# A helical minibinder against a Planctomycetaceae protein

The starting design was an 84-residue minibinder of three helices, and its target was a carboxypeptidase regulatory-like domain-containing protein from Planctomycetaceae. All structures and binding effects described here came from computer prediction, not from experiment.

Target sequence: MIWTKSVKELIVLCAIFTIFGCGNSEPKGGPRAKTVPLTGTVLVDGKPEEGVTVSCHPVNGGVNNRVLSGTTDASGKVFISTYVSGDGVPPGEYTLTFKWVEKGPGSEKDLLKGRYTNPEKSEHKVTATEGQAADLNEINLKTK

Starting binder: SEEELEYMIEEYEYTVRELMREFFKIVMKSGSPGKIREFKRKHLNFLRSLYRLLREESKRNPGNKKLKSLIRDIKFFILMIEAA

The binder's first helix lay against target N65, R66, V67 and the loop around P27. Its second faced target V67, T71 and the S81–S85 stretch. The first and third also met the greasy helical segment near the target's N-terminus. Each mutant was made from the baseline, the best design at the time, and all swaps were in the binder.

## 1. F46Q/E57I

Modelled with the target, F46Q/E57I was seemingly a far weaker binder. In helix 2, F46 had rested against target V67, S81, Y83, V84 and S85, while E57 only grazed target N65. The mutant could not be placed reliably. Losing the well-embedded ring was the likelier cause, though the swaps were not separated.

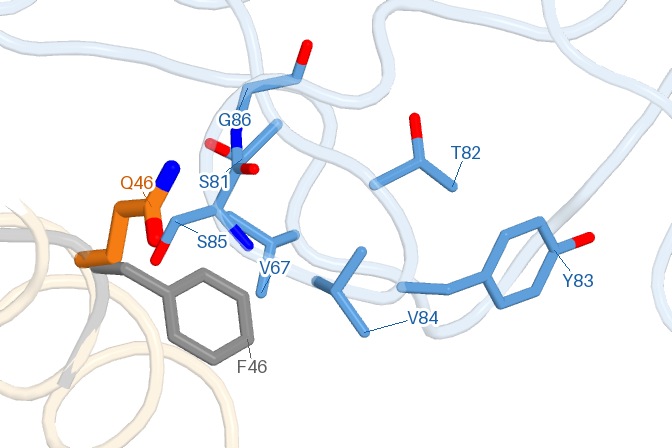
F46Q laid onto the earlier pose near target V67 and S81–G86, with the old side chain gray, the new one orange and target residues blue. Dashes in these pictures mark polar contacts in a single prediction; the text follows the consensus of the predictions, so the two can differ.

## 2. N45Y/F46W

The N45Y/F46W mutant was predicted to bind much more weakly than the baseline. Y45 hardly reached target T71, against which N45 had rested, and W46 only brushed target S81 and Y83. Larger rings made less contact, suggesting limited room beneath helix 2.

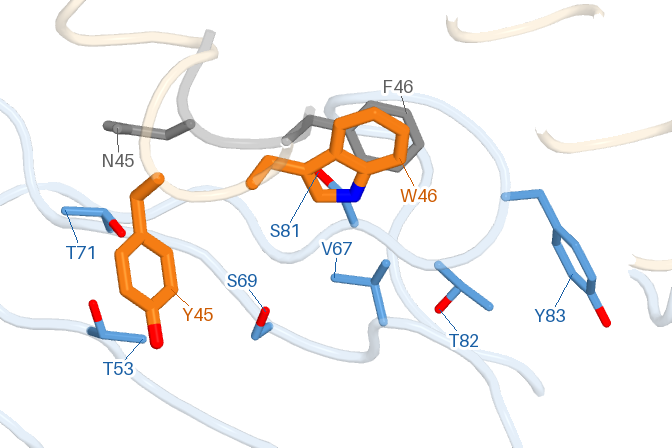
F46W and N45Y with target V67, S69, T71 and S81–Y83.

## 3. Y12F/F76A

Checked in silico, Y12F/F76A looked like a major downgrade. Y12 in helix 1 had hydrogen-bonded to the backbone of target V67 and T82. Phenylalanine, lacking the hydroxyl, stayed against target R66 and V67 but lost those bonds. In helix 3, A76 gave up F76's contact with target I11 and A15, and the binder moved. Either loss could have been responsible.

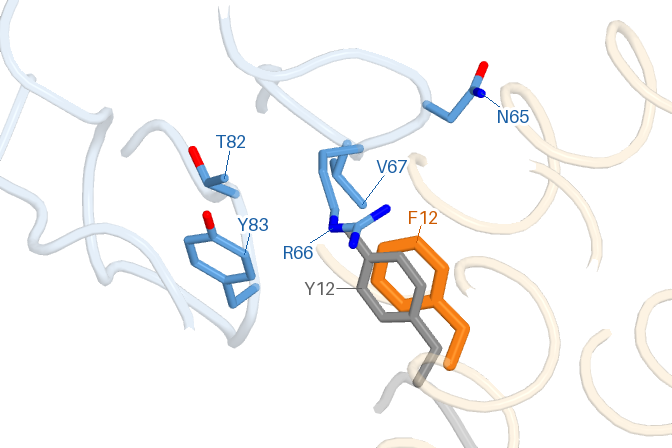
Y12F with target N65–V67, T82 and Y83.

## 4. M8K/Y14V

Introducing M8K/Y14V into helix 1 sharply lowered predicted binding. K8 kept methionine's contacts and hydrogen-bonded to the backbone of target N64, but brought a positive charge close to target R66. V14 retained target P27 and lost E26. Repulsion and reduced loop coverage plausibly outweighed the added bond.

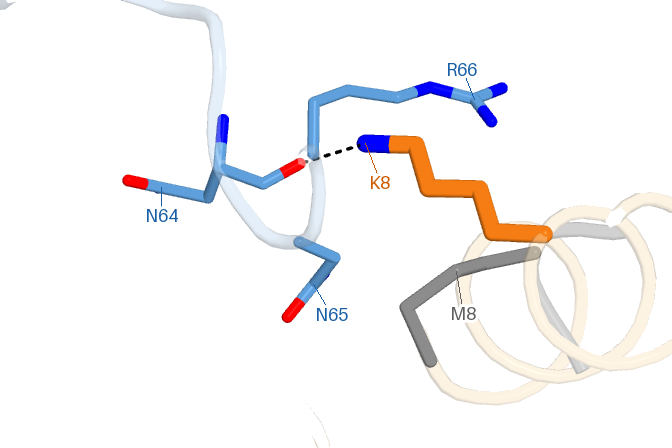
M8K with target N64–R66.

## 5. R17G/N45G

The modelled R17G/N45G mutant was seemingly a stronger binder and became the baseline. G17 in helix 1 gave up contact with target C22, and G45 only skimmed target T71. Yet binder R48 formed a salt bridge with target E50 and met T71, while binder S49 reached target S69. F46 lost target V67 and Y83. Removing a side chain may have let helix 2 settle toward the target's S69–T71 strand.

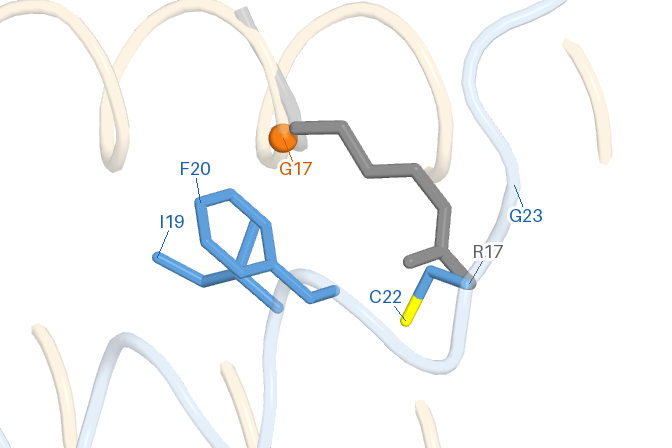
R17G with target I19, F20, C22 and G23.

## 6. E4S/Y12N/E57Q

The E4S/Y12N/E57Q mutant was computed to be far weaker than the baseline. S4 remained peripheral, and Q57 gained a hydrogen bond to target N65. N12, however, lost tyrosine's packing and backbone bonds, and the recent contacts of binder R48 and S49 disappeared. Asparagine was probably too short to stand in for tyrosine.

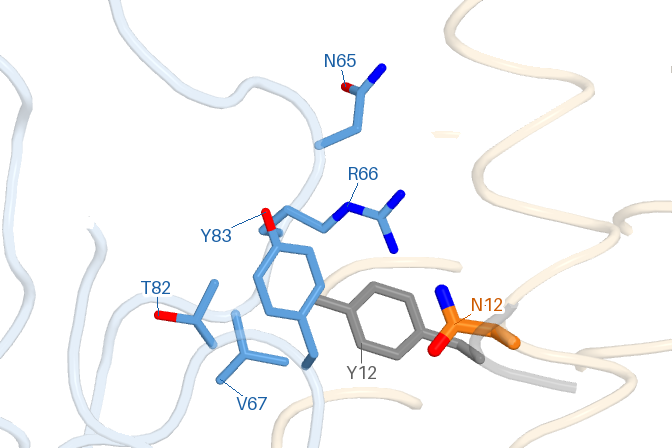
Y12N with target N65–V67, T82 and Y83.

## 7. R41F/F46Q

In silico, R41F/F46Q looked like a large step down. The binder repositioned, with the previously marginal position 41 now meeting target E50 and K103. Q46 exchanged the ring's contacts for a hydrogen bond to the backbone of target S69. Binder Y12 lost much of its hold, and binder R52 came near the like-charged target K99. The new contacts apparently could not compensate.

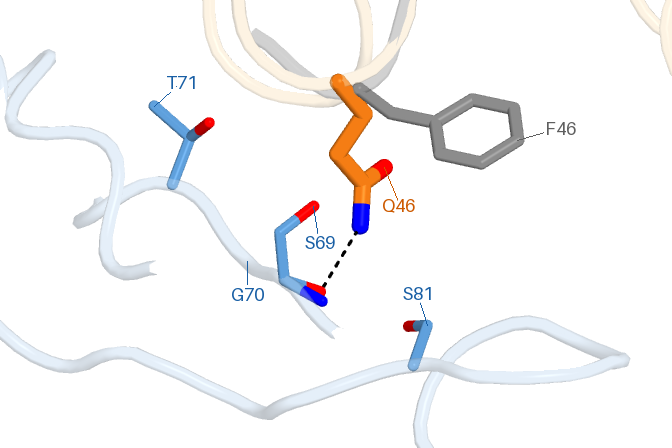
F46Q with target S69–T71 and S81, the old binder laid onto the new pose.

## 8. F46K/D73Y

Introducing F46K/D73Y was predicted to reduce binding greatly, and no dependable placement emerged. D73 in helix 3 had made no lasting contact, whereas F46 had lain against target S81, V84 and S85. A flexible, charged lysine was presumably a poor substitute for that flat, nonpolar ring.

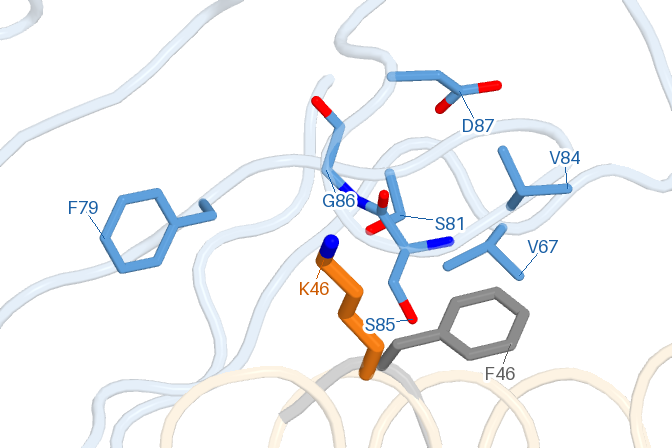
F46K laid onto the earlier pose near target V67, F79, S81 and V84–D87.

## 9. E4D/Y7D/E13A

Modelled in complex, E4D/Y7D/E13A appeared to bind more strongly and became the baseline. All the swaps lay in helix 1. D4 still grazed target N65, D7 gave up tyrosine's packing and hydrogen bond at target G30, and A13 lightly met target F20 and G23. These contacts did not explain the gain.

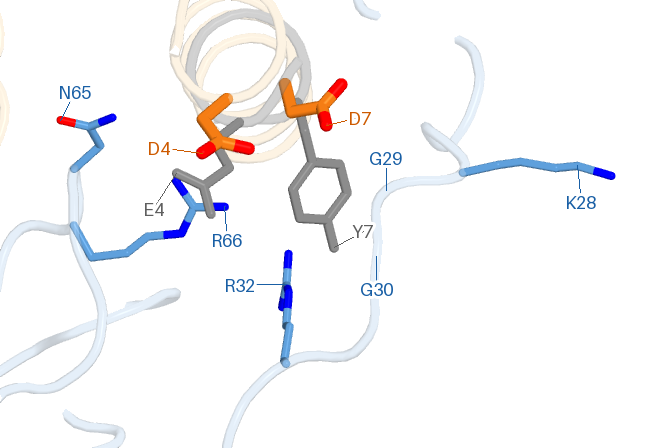
Y7D and E4D with target K28–G30, R32, N65 and R66.

## 10. E3K/L53I

The E3K/L53I mutant was about level with the baseline in predicted binding and was not kept. Position 3 stayed clear of the target. In helix 2, I53 retained target V67 but lost R66, so either nonpolar isomer seemed adequate there.

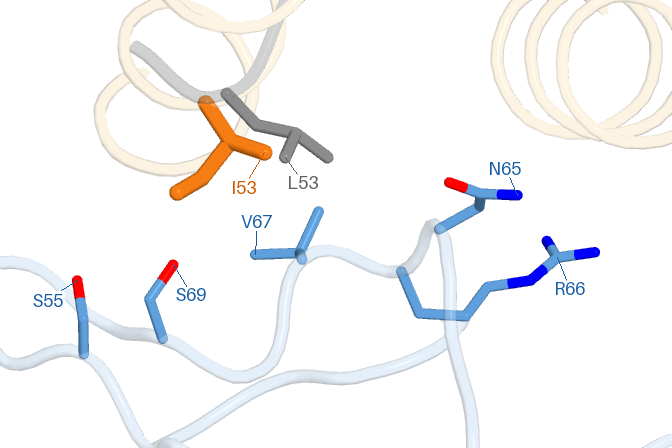
L53I with target S55, N65–V67 and S69.

## 11. L50N/R55T/A83Y

Checked computationally, L50N/R55T/A83Y looked like a severe downgrade, with no trustworthy complex. In helix 2, the swaps removed a leucine touching target V67 and an arginine paired with target E108. In helix 3, they enlarged a residue whose backbone had bonded to target K5. The blame could not be apportioned.

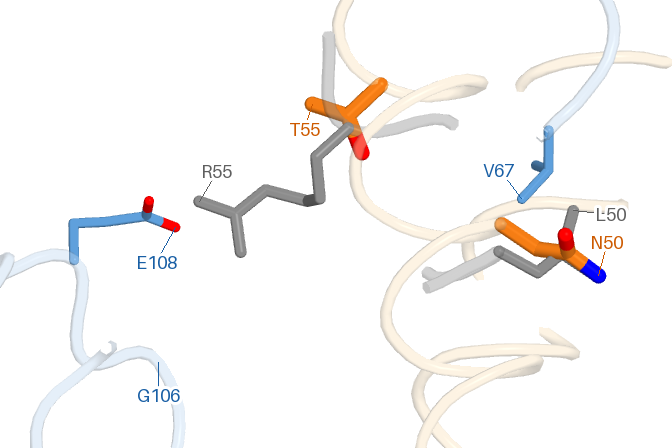
L50N and R55T with target V67, G106 and E108.

## 12. S49G/R52V

Introducing S49G/R52V raised predicted binding, making this the baseline. G49 replaced serine's contacts along target S69–T71 with a hydrogen bond from its own backbone to T71. V52 lost arginine's hydrogen bond to target T53 but still lay against T53 and V101. Binder E11 also gained contacts with target G29, R32 and R66. Glycine may have allowed a closer approach, while valine removed positive charge from the neighbourhood of target K99.

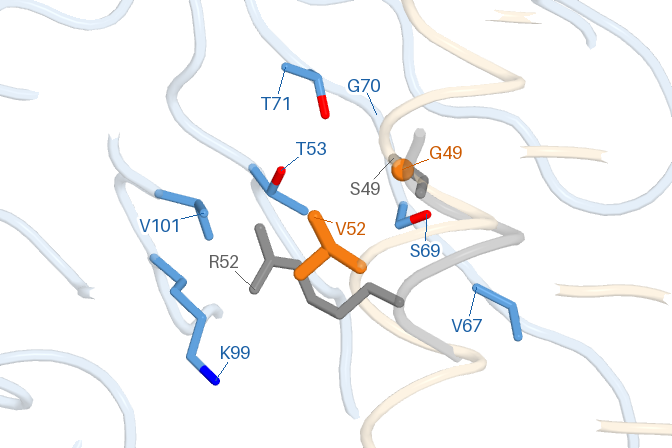
S49G and R52V with target T53, V67, S69–T71, K99 and V101.

## 13. M8N/V52L

The modelled M8N/V52L mutant was seemingly a much weaker binder. N8 hydrogen-bonded to target N64, N65 and R66, but binder E11 lost several contacts. L52 only brushed target T53 and lost V101. As with M8K, extra hydrogen bonds did not rescue the mutant, and leucine may have fitted less well than compact valine.

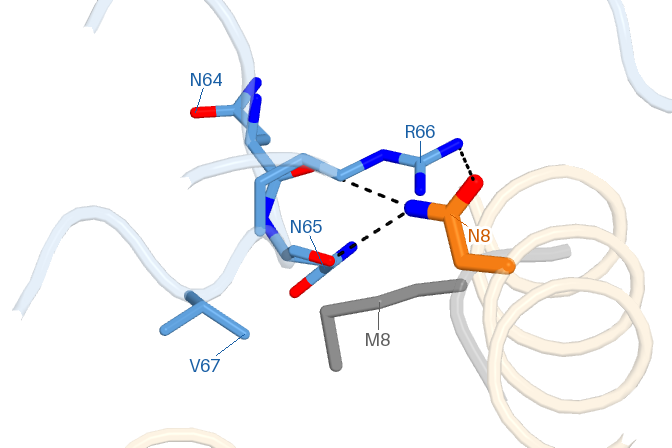
M8N with target N64–V67.

## 14. D7N/Y51H

The D7N/Y51H mutant was predicted to bind much like the baseline, which stayed. Position 7 remained out of contact, and position 51 in helix 2 lost only a glancing touch with target G106. Neither seemed to bear much load.

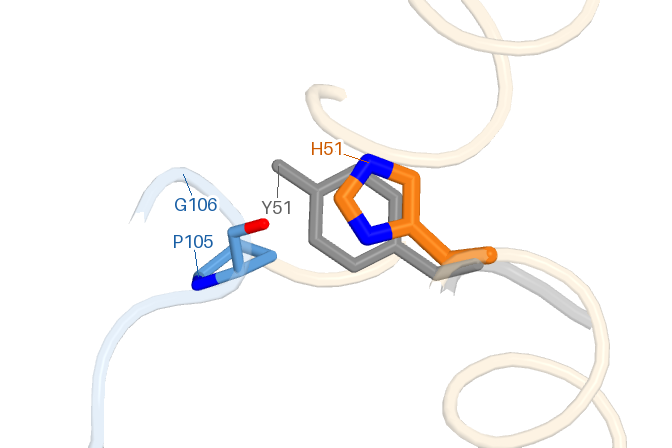
Y51H with target P105 and G106.

## 15. G45N/L50I/R55K

In silico, G45N/L50I/R55K looked like a steep decline. N45 touched target T71 but lost glycine's backbone-to-backbone bond with it, and I50 lost target V67. K55 kept the salt bridge to target E108 without arginine's bonds to the backbone of G106 and S107. Binder E11 and Y12 lost polar contacts too. Even conservative swaps had apparently disturbed a close fit.

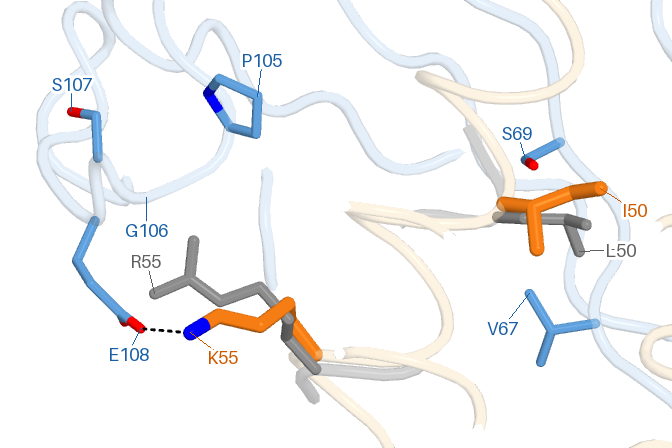
R55K and L50I with target V67, S69 and P105–E108.

## 16. F23M/R48H

Introducing F23M/R48H left predicted binding essentially intact, and the baseline was retained. Position 23 in helix 1 stayed off the target. H48 kept target T71 but lost the salt bridge to E50, which therefore seemed dispensable.

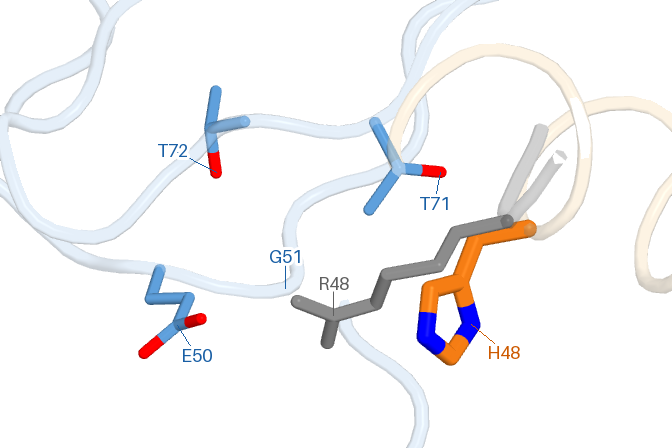
R48H with target E50, G51, T71 and T72.

## 17. E11Q/Y14I/R48H

Modelled with the target, E11Q/Y14I/R48H appeared far weaker. Neutral Q11 still hydrogen-bonded to target R66 but lost the salt bridges to R32 and R66. I14 abandoned target N24, S25 and P27. The binder shifted, H48 scarcely met target T71, and binder G45 and G49 lost their bonds to it. Since R48H had been tolerated before, the helix 1 swaps were the likelier cause.

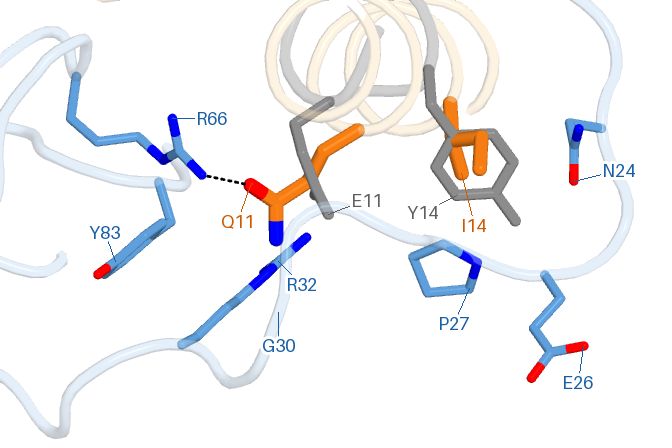
E11Q and Y14I with target N24, E26, P27, G30, R32, R66 and Y83.

## 18. D7N/E11D

The D7N/E11D mutant matched the baseline closely in predicted binding and was not adopted. N7 grazed target K28 and G29. D11 lost target R32 but kept the salt bridge to R66 and bonded to the backbone of K28 and G29. Charge seemed to matter more than length here.

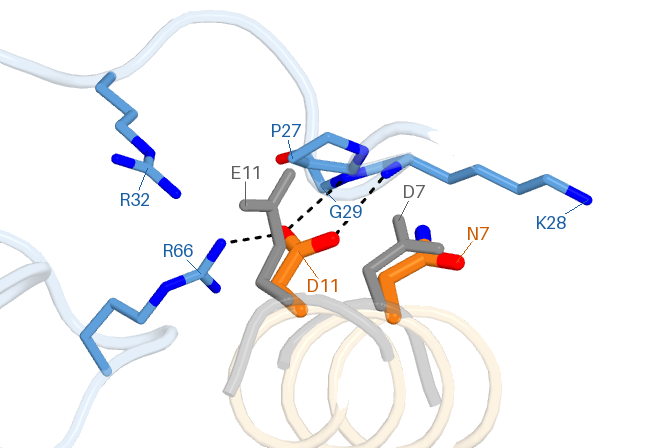
E11D and D7N with target P27–G29, R32 and R66.

## What the predictions favored

The best design was mutant 12, carrying E4D/Y7D/E13A/R17G/N45G/S49G/R52V. Its interface was confidently modelled, and its predicted binding far exceeded that of the starting design.

Final binder: SEEDLEDMIEEYAYTVGELMREFFKIVMKSGSPGKIREFKRKHLGFLRGLYVLLREESKRNPGNKKLKSLIRDIKFFILMIEAA

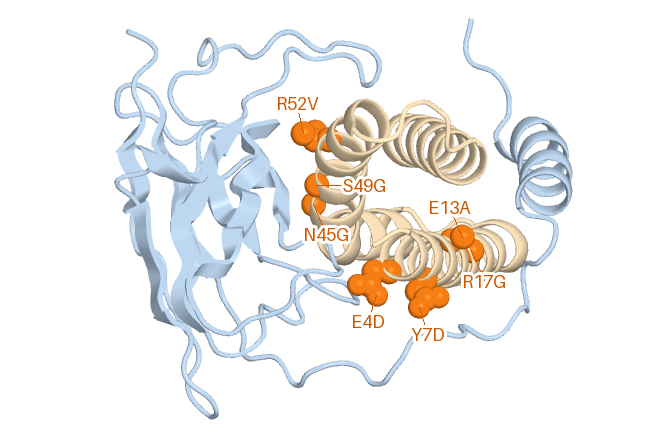
The final complex, with the target pale blue, the binder pale orange and side chains that differ from the start as orange spheres.

Because swaps always came in groups, the preferences of single positions remained inferences. On binder helix 1, the predictions favored an acid at 11 beside target R66, tyrosine at 12 to reach the backbone of target V67 and T82, methionine at 8, and tyrosine at 14 against the loop around target P27.

On helix 2, they favored glycines at 45 and 49, whose backbones bonded to target T71. Around these they favored phenylalanine at 46 against target S81 and S85, leucine at 50 against target V67, compact valine at 52 against target T53 and V101, and arginine at 55 to engage target G106–E108. Binder position 53 accepted leucine or isoleucine, and positions 3, 23, 48 and 51 tolerated the swaps tried.

The models argued against bulk facing target T71, positive charge beside target R66, replacing the binder's F46, Y12 or Y14, and giving up close nonpolar contact merely to add hydrogen bonds.